Substitutions in a nanobody against a STAS/SEC14 domain-containing protein

The target was a STAS/SEC14 domain-containing protein from Polyangiaceae.

Target sequence, possibly a single domain: MTMGRREPRGLDPGDAPPSTARPARTLQLGAHHVELEDPDTCTVRFGGDLDERDVALILDAFEAFAITRERAYLLIDLATIGRITPGARRLSGMRQLPPQYAGLTLFGGTFEQQLVAKLATMAGWLLRGRALGKPKPVCVDRERDARAWVAAQRAKR

Starting nanobody, numbered sequentially along the chain: QVQLQESGGGLVQPGGSLRLSCAASGFTFSKYAMSWVRQAPGEGREWVSAIRHYDGRTYYADSVKGRFTIARDNVKNTLYLLMDSLKSDDTAVYYCARWEIDFERGYVSKIWGQGTQVTVSS

All structures were computer models, and every effect on binding was predicted from them rather than measured.

The first step was Tyr107Thr, in CDR3. This variant was predicted to be a stronger binder than the starting nanobody. Both tyrosine and threonine only grazed the target's Leu27, but the nanobody shifted its pose, and its Phe103 came to rest against that leucine. The smaller side chain may have let the loop settle better against the target strand. The variant became the template, the best design so far and the basis for the next substitution.

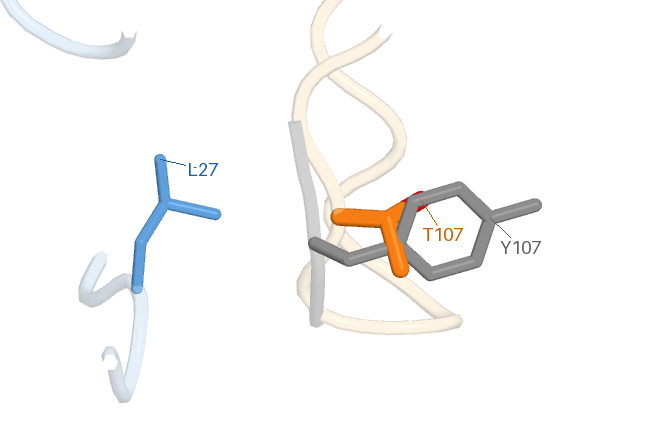
Tyr107Thr beside target Leu27, with the old side chain in gray, the new one in orange and the target residue in blue. The close-ups each come from a single predicted structure, whose polar contacts are dashed; the text goes by what most predictions agree on, which may be fewer bonds.

The next step, also in CDR3, was Phe103Gly. The mutant was expected to bind far less avidly than the template. The phenylalanine ring had lain against the target's strand residues Arg25, Leu27 and Leu36, and with glycine there the nanobody could not be placed reliably. Removing a large nonpolar surface while making the loop more flexible probably cost it an anchor. Phe103 was kept.

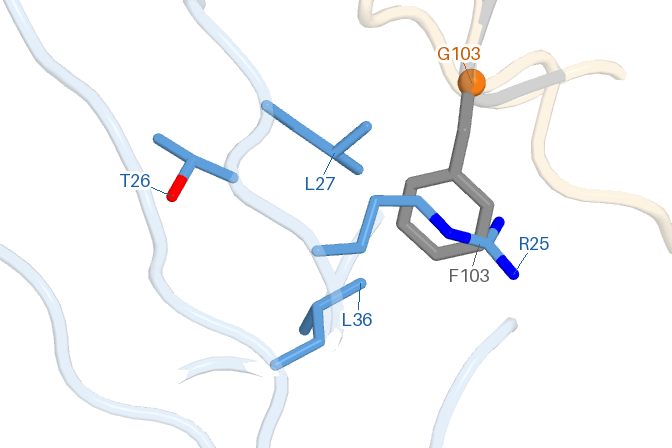
Phe103Gly with target Arg25, Thr26, Leu27 and Leu36.

For the CDR3 variant Gly106Gln, predicted affinity rose relative to the template. Glycine had only brushed the target's Leu27 and Gln28. Glutamine packed against Leu27 and formed hydrogen bonds to the backbone of target Thr26 and Gln28, while the binder's Phe103 traded its contact with Leu27 for one with Thr26. An amide can both donate and accept hydrogen bonds, which likely suited the exposed backbone of this strand. Gly106Gln joined the template.

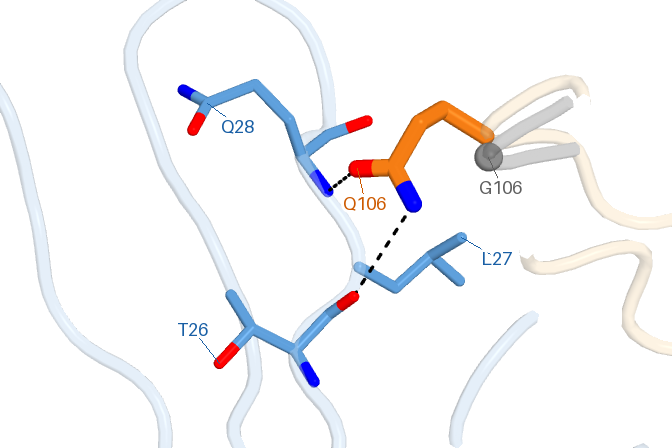
Gly106Gln with target Thr26, Leu27 and Gln28.

At the same position, Gln106Val had a strongly unfavorable effect on computed binding. Valine's side chain could not reproduce glutamine's hydrogen bonds to the target strand, and no dependable model of the complex emerged. Those bonds may not be the whole explanation, since glycine had been tolerated without them. Valine branches close to the backbone, so it may also have crowded the strand or strained the loop. The template retained glutamine.

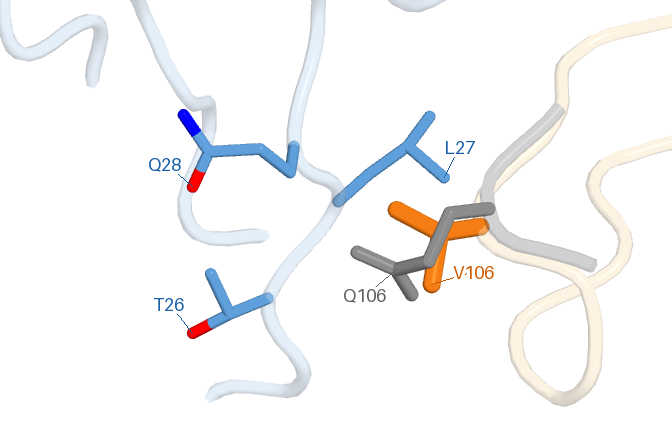
Gln106Val laid onto the template's pose, with target Thr26, Leu27 and Gln28.

Elsewhere in CDR3, Asp102Trp was predicted to hinder binding severely. The aspartate had made only marginal contact with the target's Leu27, yet the tryptophan variant had no convincing bound arrangement. The contacts did not explain so large a loss. Aspartate may have supported the shape of the loop, or the bulky indole may not have fitted within it. The substitution was dropped.

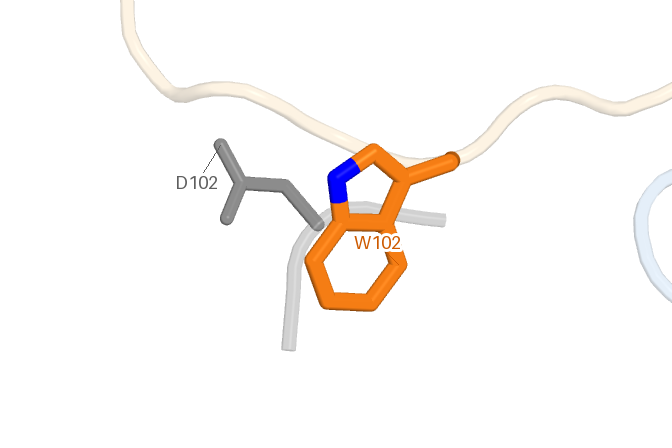
Asp102Trp laid onto the template's pose, with no target residue near enough to be drawn.

Once Ile101Glu was introduced into CDR3, the nanobody became a much weaker binder in the prediction. Isoleucine had nestled among the target's Leu27, on a strand, and Ala64 and Phe65, on a helix. With glutamate, the position of the nanobody became uncertain. Burying a carboxylate means stripping away its water, and this nonpolar patch probably offered little in return. Ile101 stayed.

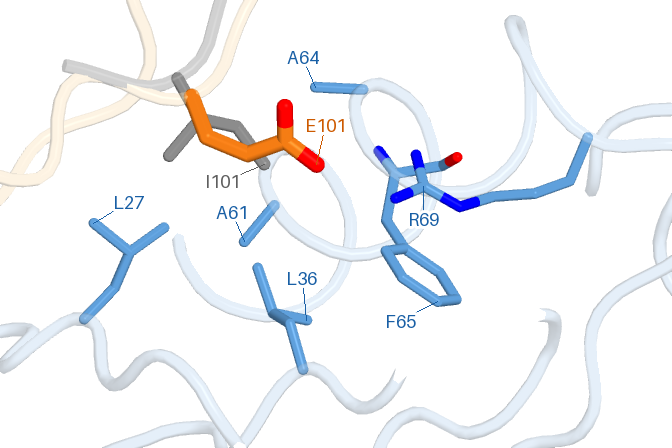
Ile101Glu with target residues including Leu27, Leu36, Ala64 and Phe65.

For the neighboring substitution, Glu100Ser, computed affinity rose above that of the template. Glutamate had held no consistent contact with the target, and serine only skimmed the target's Asp15 and Ala64. The clearer change was in CDR1, where the backbone of Thr28 gained a hydrogen bond to target Asp12, and Lys31 bonded to the backbone of Asp12 and packed against target Gly14. Meanwhile, the binder's Ala50 lost contact with target Ile67, as did its Phe103 with target Thr26. Removing a negative charge plausibly allowed the acidic target loop to approach. Glu100Ser was carried forward.

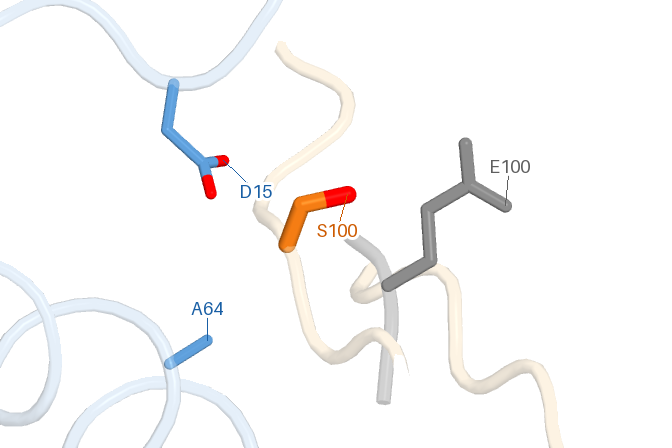
Glu100Ser with target Asp15 and Ala64.

The next step, Phe103Asp in CDR3, was unfavorable for predicted binding. A salt bridge to the target's Arg25 replaced the ring's packing against Arg25 and Leu36. Other contacts rearranged: the binder's Ile101 reached target Leu36, for example, while its Gln106 lost the hydrogen bond to target Thr26. The penalty was milder than with glycine, which suggested that the charge pair recovered part of what the ring had supplied. The template kept phenylalanine.

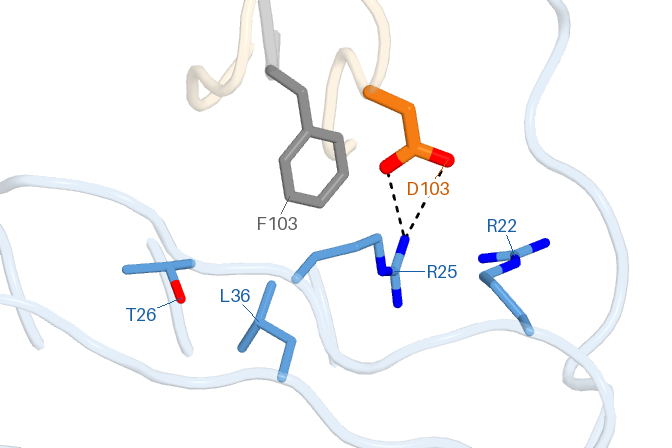
Phe103Asp with target Arg22, Arg25, Thr26 and Leu36.

In CDR2, Tyr59Ala was predicted to help binding. Tyrosine had formed hydrogen bonds to the target's Glu70 and the backbone of Arg69, and had leaned on its Gln100. Alanine gave up those bonds and sat against target Pro99 and Gln100. The nanobody's framework also gained contacts, Glu46 with target Gln96, and Trp47 with target Glu63 and Leu97. A smaller residue may have let this face fit more closely, outweighing the lost hydrogen bonds. Tyr59Ala entered the template.

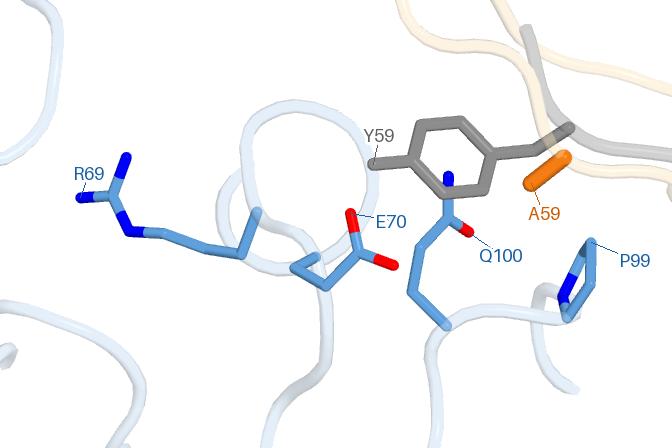
Tyr59Ala with target Arg69, Glu70, Pro99 and Gln100.

As a variant of the template, Thr28His in CDR1 was modelled as a roughly equally effective binder. Histidine lost threonine's side-chain hydrogen bond to the target's Asp12, but preserved both the backbone hydrogen bond and the packing against that residue. The interaction here therefore seemed to depend little on the threonine hydroxyl. With no clear gain, Thr28 remained.

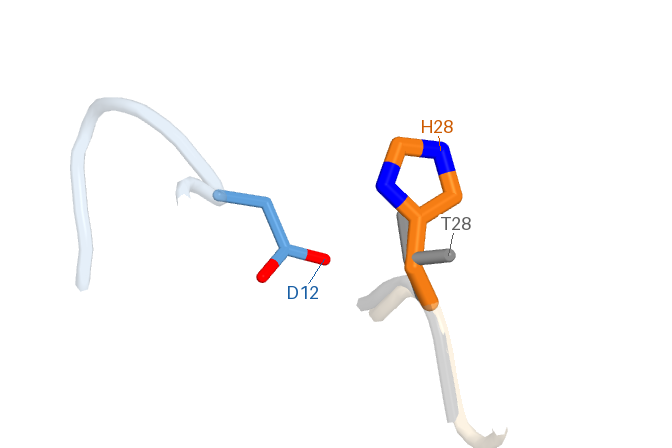
Thr28His with target Asp12.

The CDR3 mutant Arg105Lys was expected to bind much as the template did. Neither arginine nor lysine engaged the target in a sustained way. The exchange kept a long, positively charged side chain at a position that apparently contributed little to the interface, and the template was left unchanged.

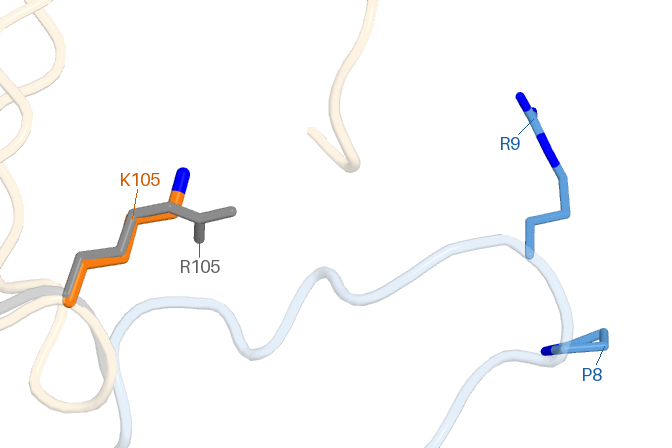
Arg105Lys with target Pro8 and Arg9.

For the Tyr32Asn variant, in CDR1, predicted affinity fell sharply. Tyrosine had stretched along the target's Asp12, Gly14 and Asp15, forming hydrogen bonds to Asp12 and to the backbone of Gly14. Asparagine scarcely reached Asp12. The pose shifted, and the binder's Thr28 and Lys31 also lost their hydrogen bonds to that residue. New packing of binder Trp47 against target Pro99, and of binder Trp99 against target Ile67, did not compensate. The long aromatic side chain probably held the target loop where the rest of CDR1 could engage it. Tyr32 was retained.

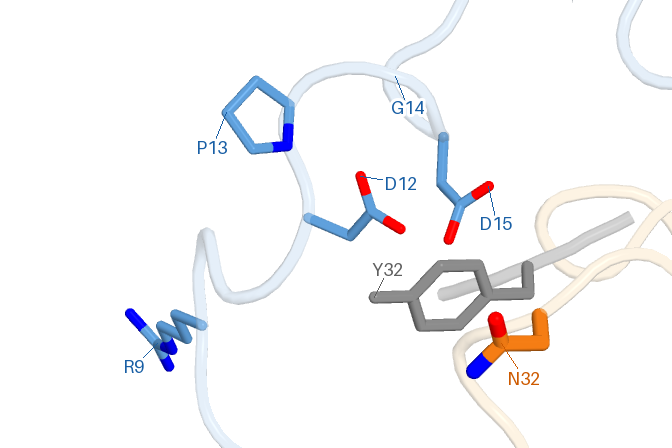
Tyr32Asn with target Arg9, Asp12, Pro13, Gly14 and Asp15.

Back in CDR3, the effect of Gln106Asn on computed binding was about neutral. The shorter amide kept the hydrogen bond to the backbone of target Gln28 and packed against Leu27 and Gln28. The bond to target Thr26 disappeared, as did the contact between binder Trp99 and target Glu63. Taken with the glycine and valine results, this suggested that an amide able to reach the strand mattered more than its exact length. Glutamine stayed in the template.

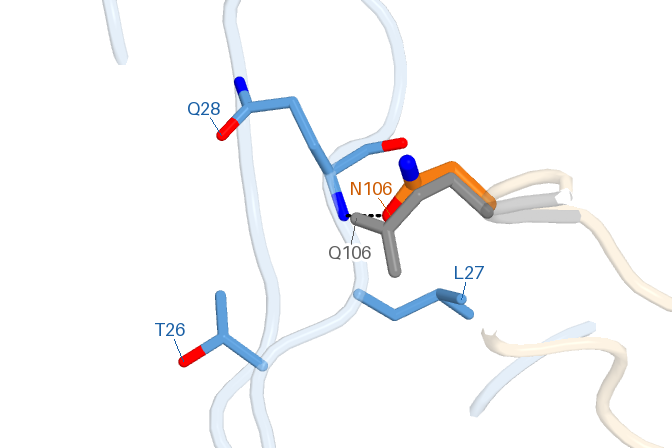
Gln106Asn with target Thr26, Leu27 and Gln28.

For this nanobody, Ala50Phe in CDR2 was predicted to be essentially binding-neutral. Alanine had touched the target's Ile67, and phenylalanine extended that contact to Pro98 and Pro99. However, the binder's Glu46, Trp47 and Ala59 lost their respective contacts with target Gln96, Ile67 and Pro99. The ring appeared to gain its packing at its neighbors' expense, and it was not adopted.

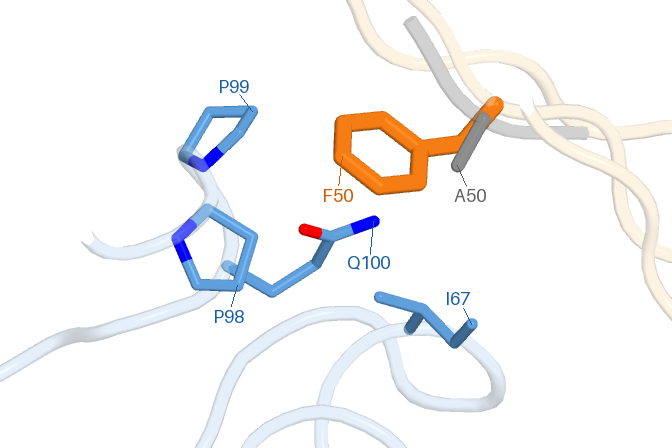
Ala50Phe with target Ile67, Pro98, Pro99 and Gln100.

With Arg105Trp introduced into CDR3, the modelled binding became neither appreciably tighter nor weaker. Tryptophan, like arginine and lysine, found no lasting partner on the target. Tolerance of both a large ring and the loss of charge suggested that this side chain lay outside the binding surface. Arg105 was left in place.

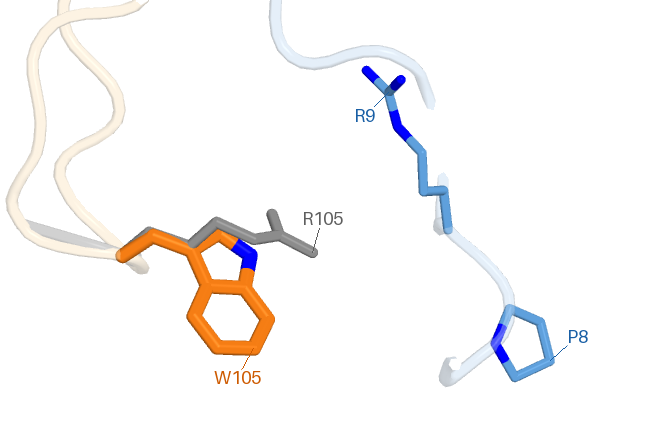
Arg105Trp with target Pro8 and Arg9.

Val108Lys, also in CDR3, gave a variant predicted to be a far weaker binder than the template. Valine had rested against Asp60 and Ala61 on the target helix, whereas the lysine variant yielded no trustworthy pose. Although a positive charge near Asp60 might look attractive, the binder's Lys110 already paired with that residue. A long, charged side chain probably fitted poorly where compact valine had packed. The substitution was set aside.

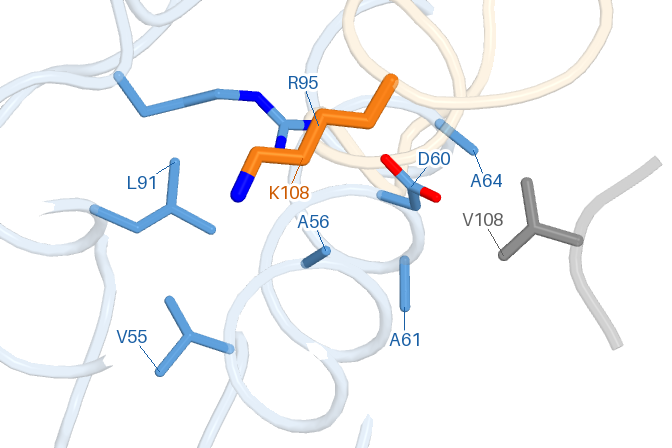
Val108Lys laid onto the template's pose, with target residues including Asp60, Ala61 and Ala64.

The best design overall combined Tyr59Ala, Glu100Ser, Gly106Gln and Tyr107Thr, and its predicted binding was far better than that of the starting nanobody.

Final sequence: QVQLQESGGGLVQPGGSLRLSCAASGFTFSKYAMSWVRQAPGEGREWVSAIRHYDGRTAYADSVKGRFTIARDNVKNTLYLLMDSLKSDDTAVYYCARWSIDFERQTVSKIWGQGTQVTVSS

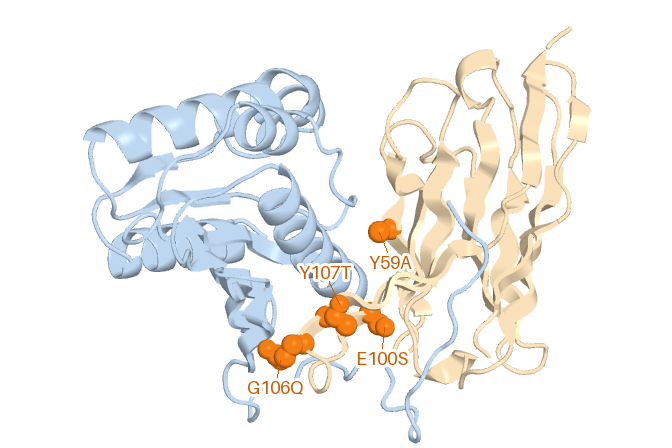
The whole final complex, with the target in pale blue, the nanobody in pale orange and the side chains that differ from the start as orange spheres.

Against this target, the predictions favored a CDR3 that laid nonpolar side chains across the strands and the adjoining helix. Ile101 met target Leu27, Ala64 and Phe65, the ring of Phe103 covered target Arg25 and Leu36, and compact Val108 sat against target Asp60 and Ala61. Beside them, an amide at binder position 106, either glutamine or asparagine, suited the strand backbone. In CDR1, the models favored tyrosine at position 32 to engage the target loop from Asp12 to Asp15.

The modelled interface also included packing by the binder's Trp47 and Trp99, and salt bridges from its Arg52 and Arg57 to target Glu70 and from its Lys110 to target Asp60, though no substitution tested these. Small residues were preferred at binder positions 59, 100 and 107, apparently because they let other residues make contact, while positions 28, 50 and 105 accepted the changes tried without benefit. The predictions argued against putting charge in place of the nonpolar CDR3 residues, removing the rings at positions 32 and 103, or placing glutamate at position 100 near the acidic target loop. They also disfavored valine at position 106 and tryptophan at position 102, where even a residue making little contact could not be freely replaced.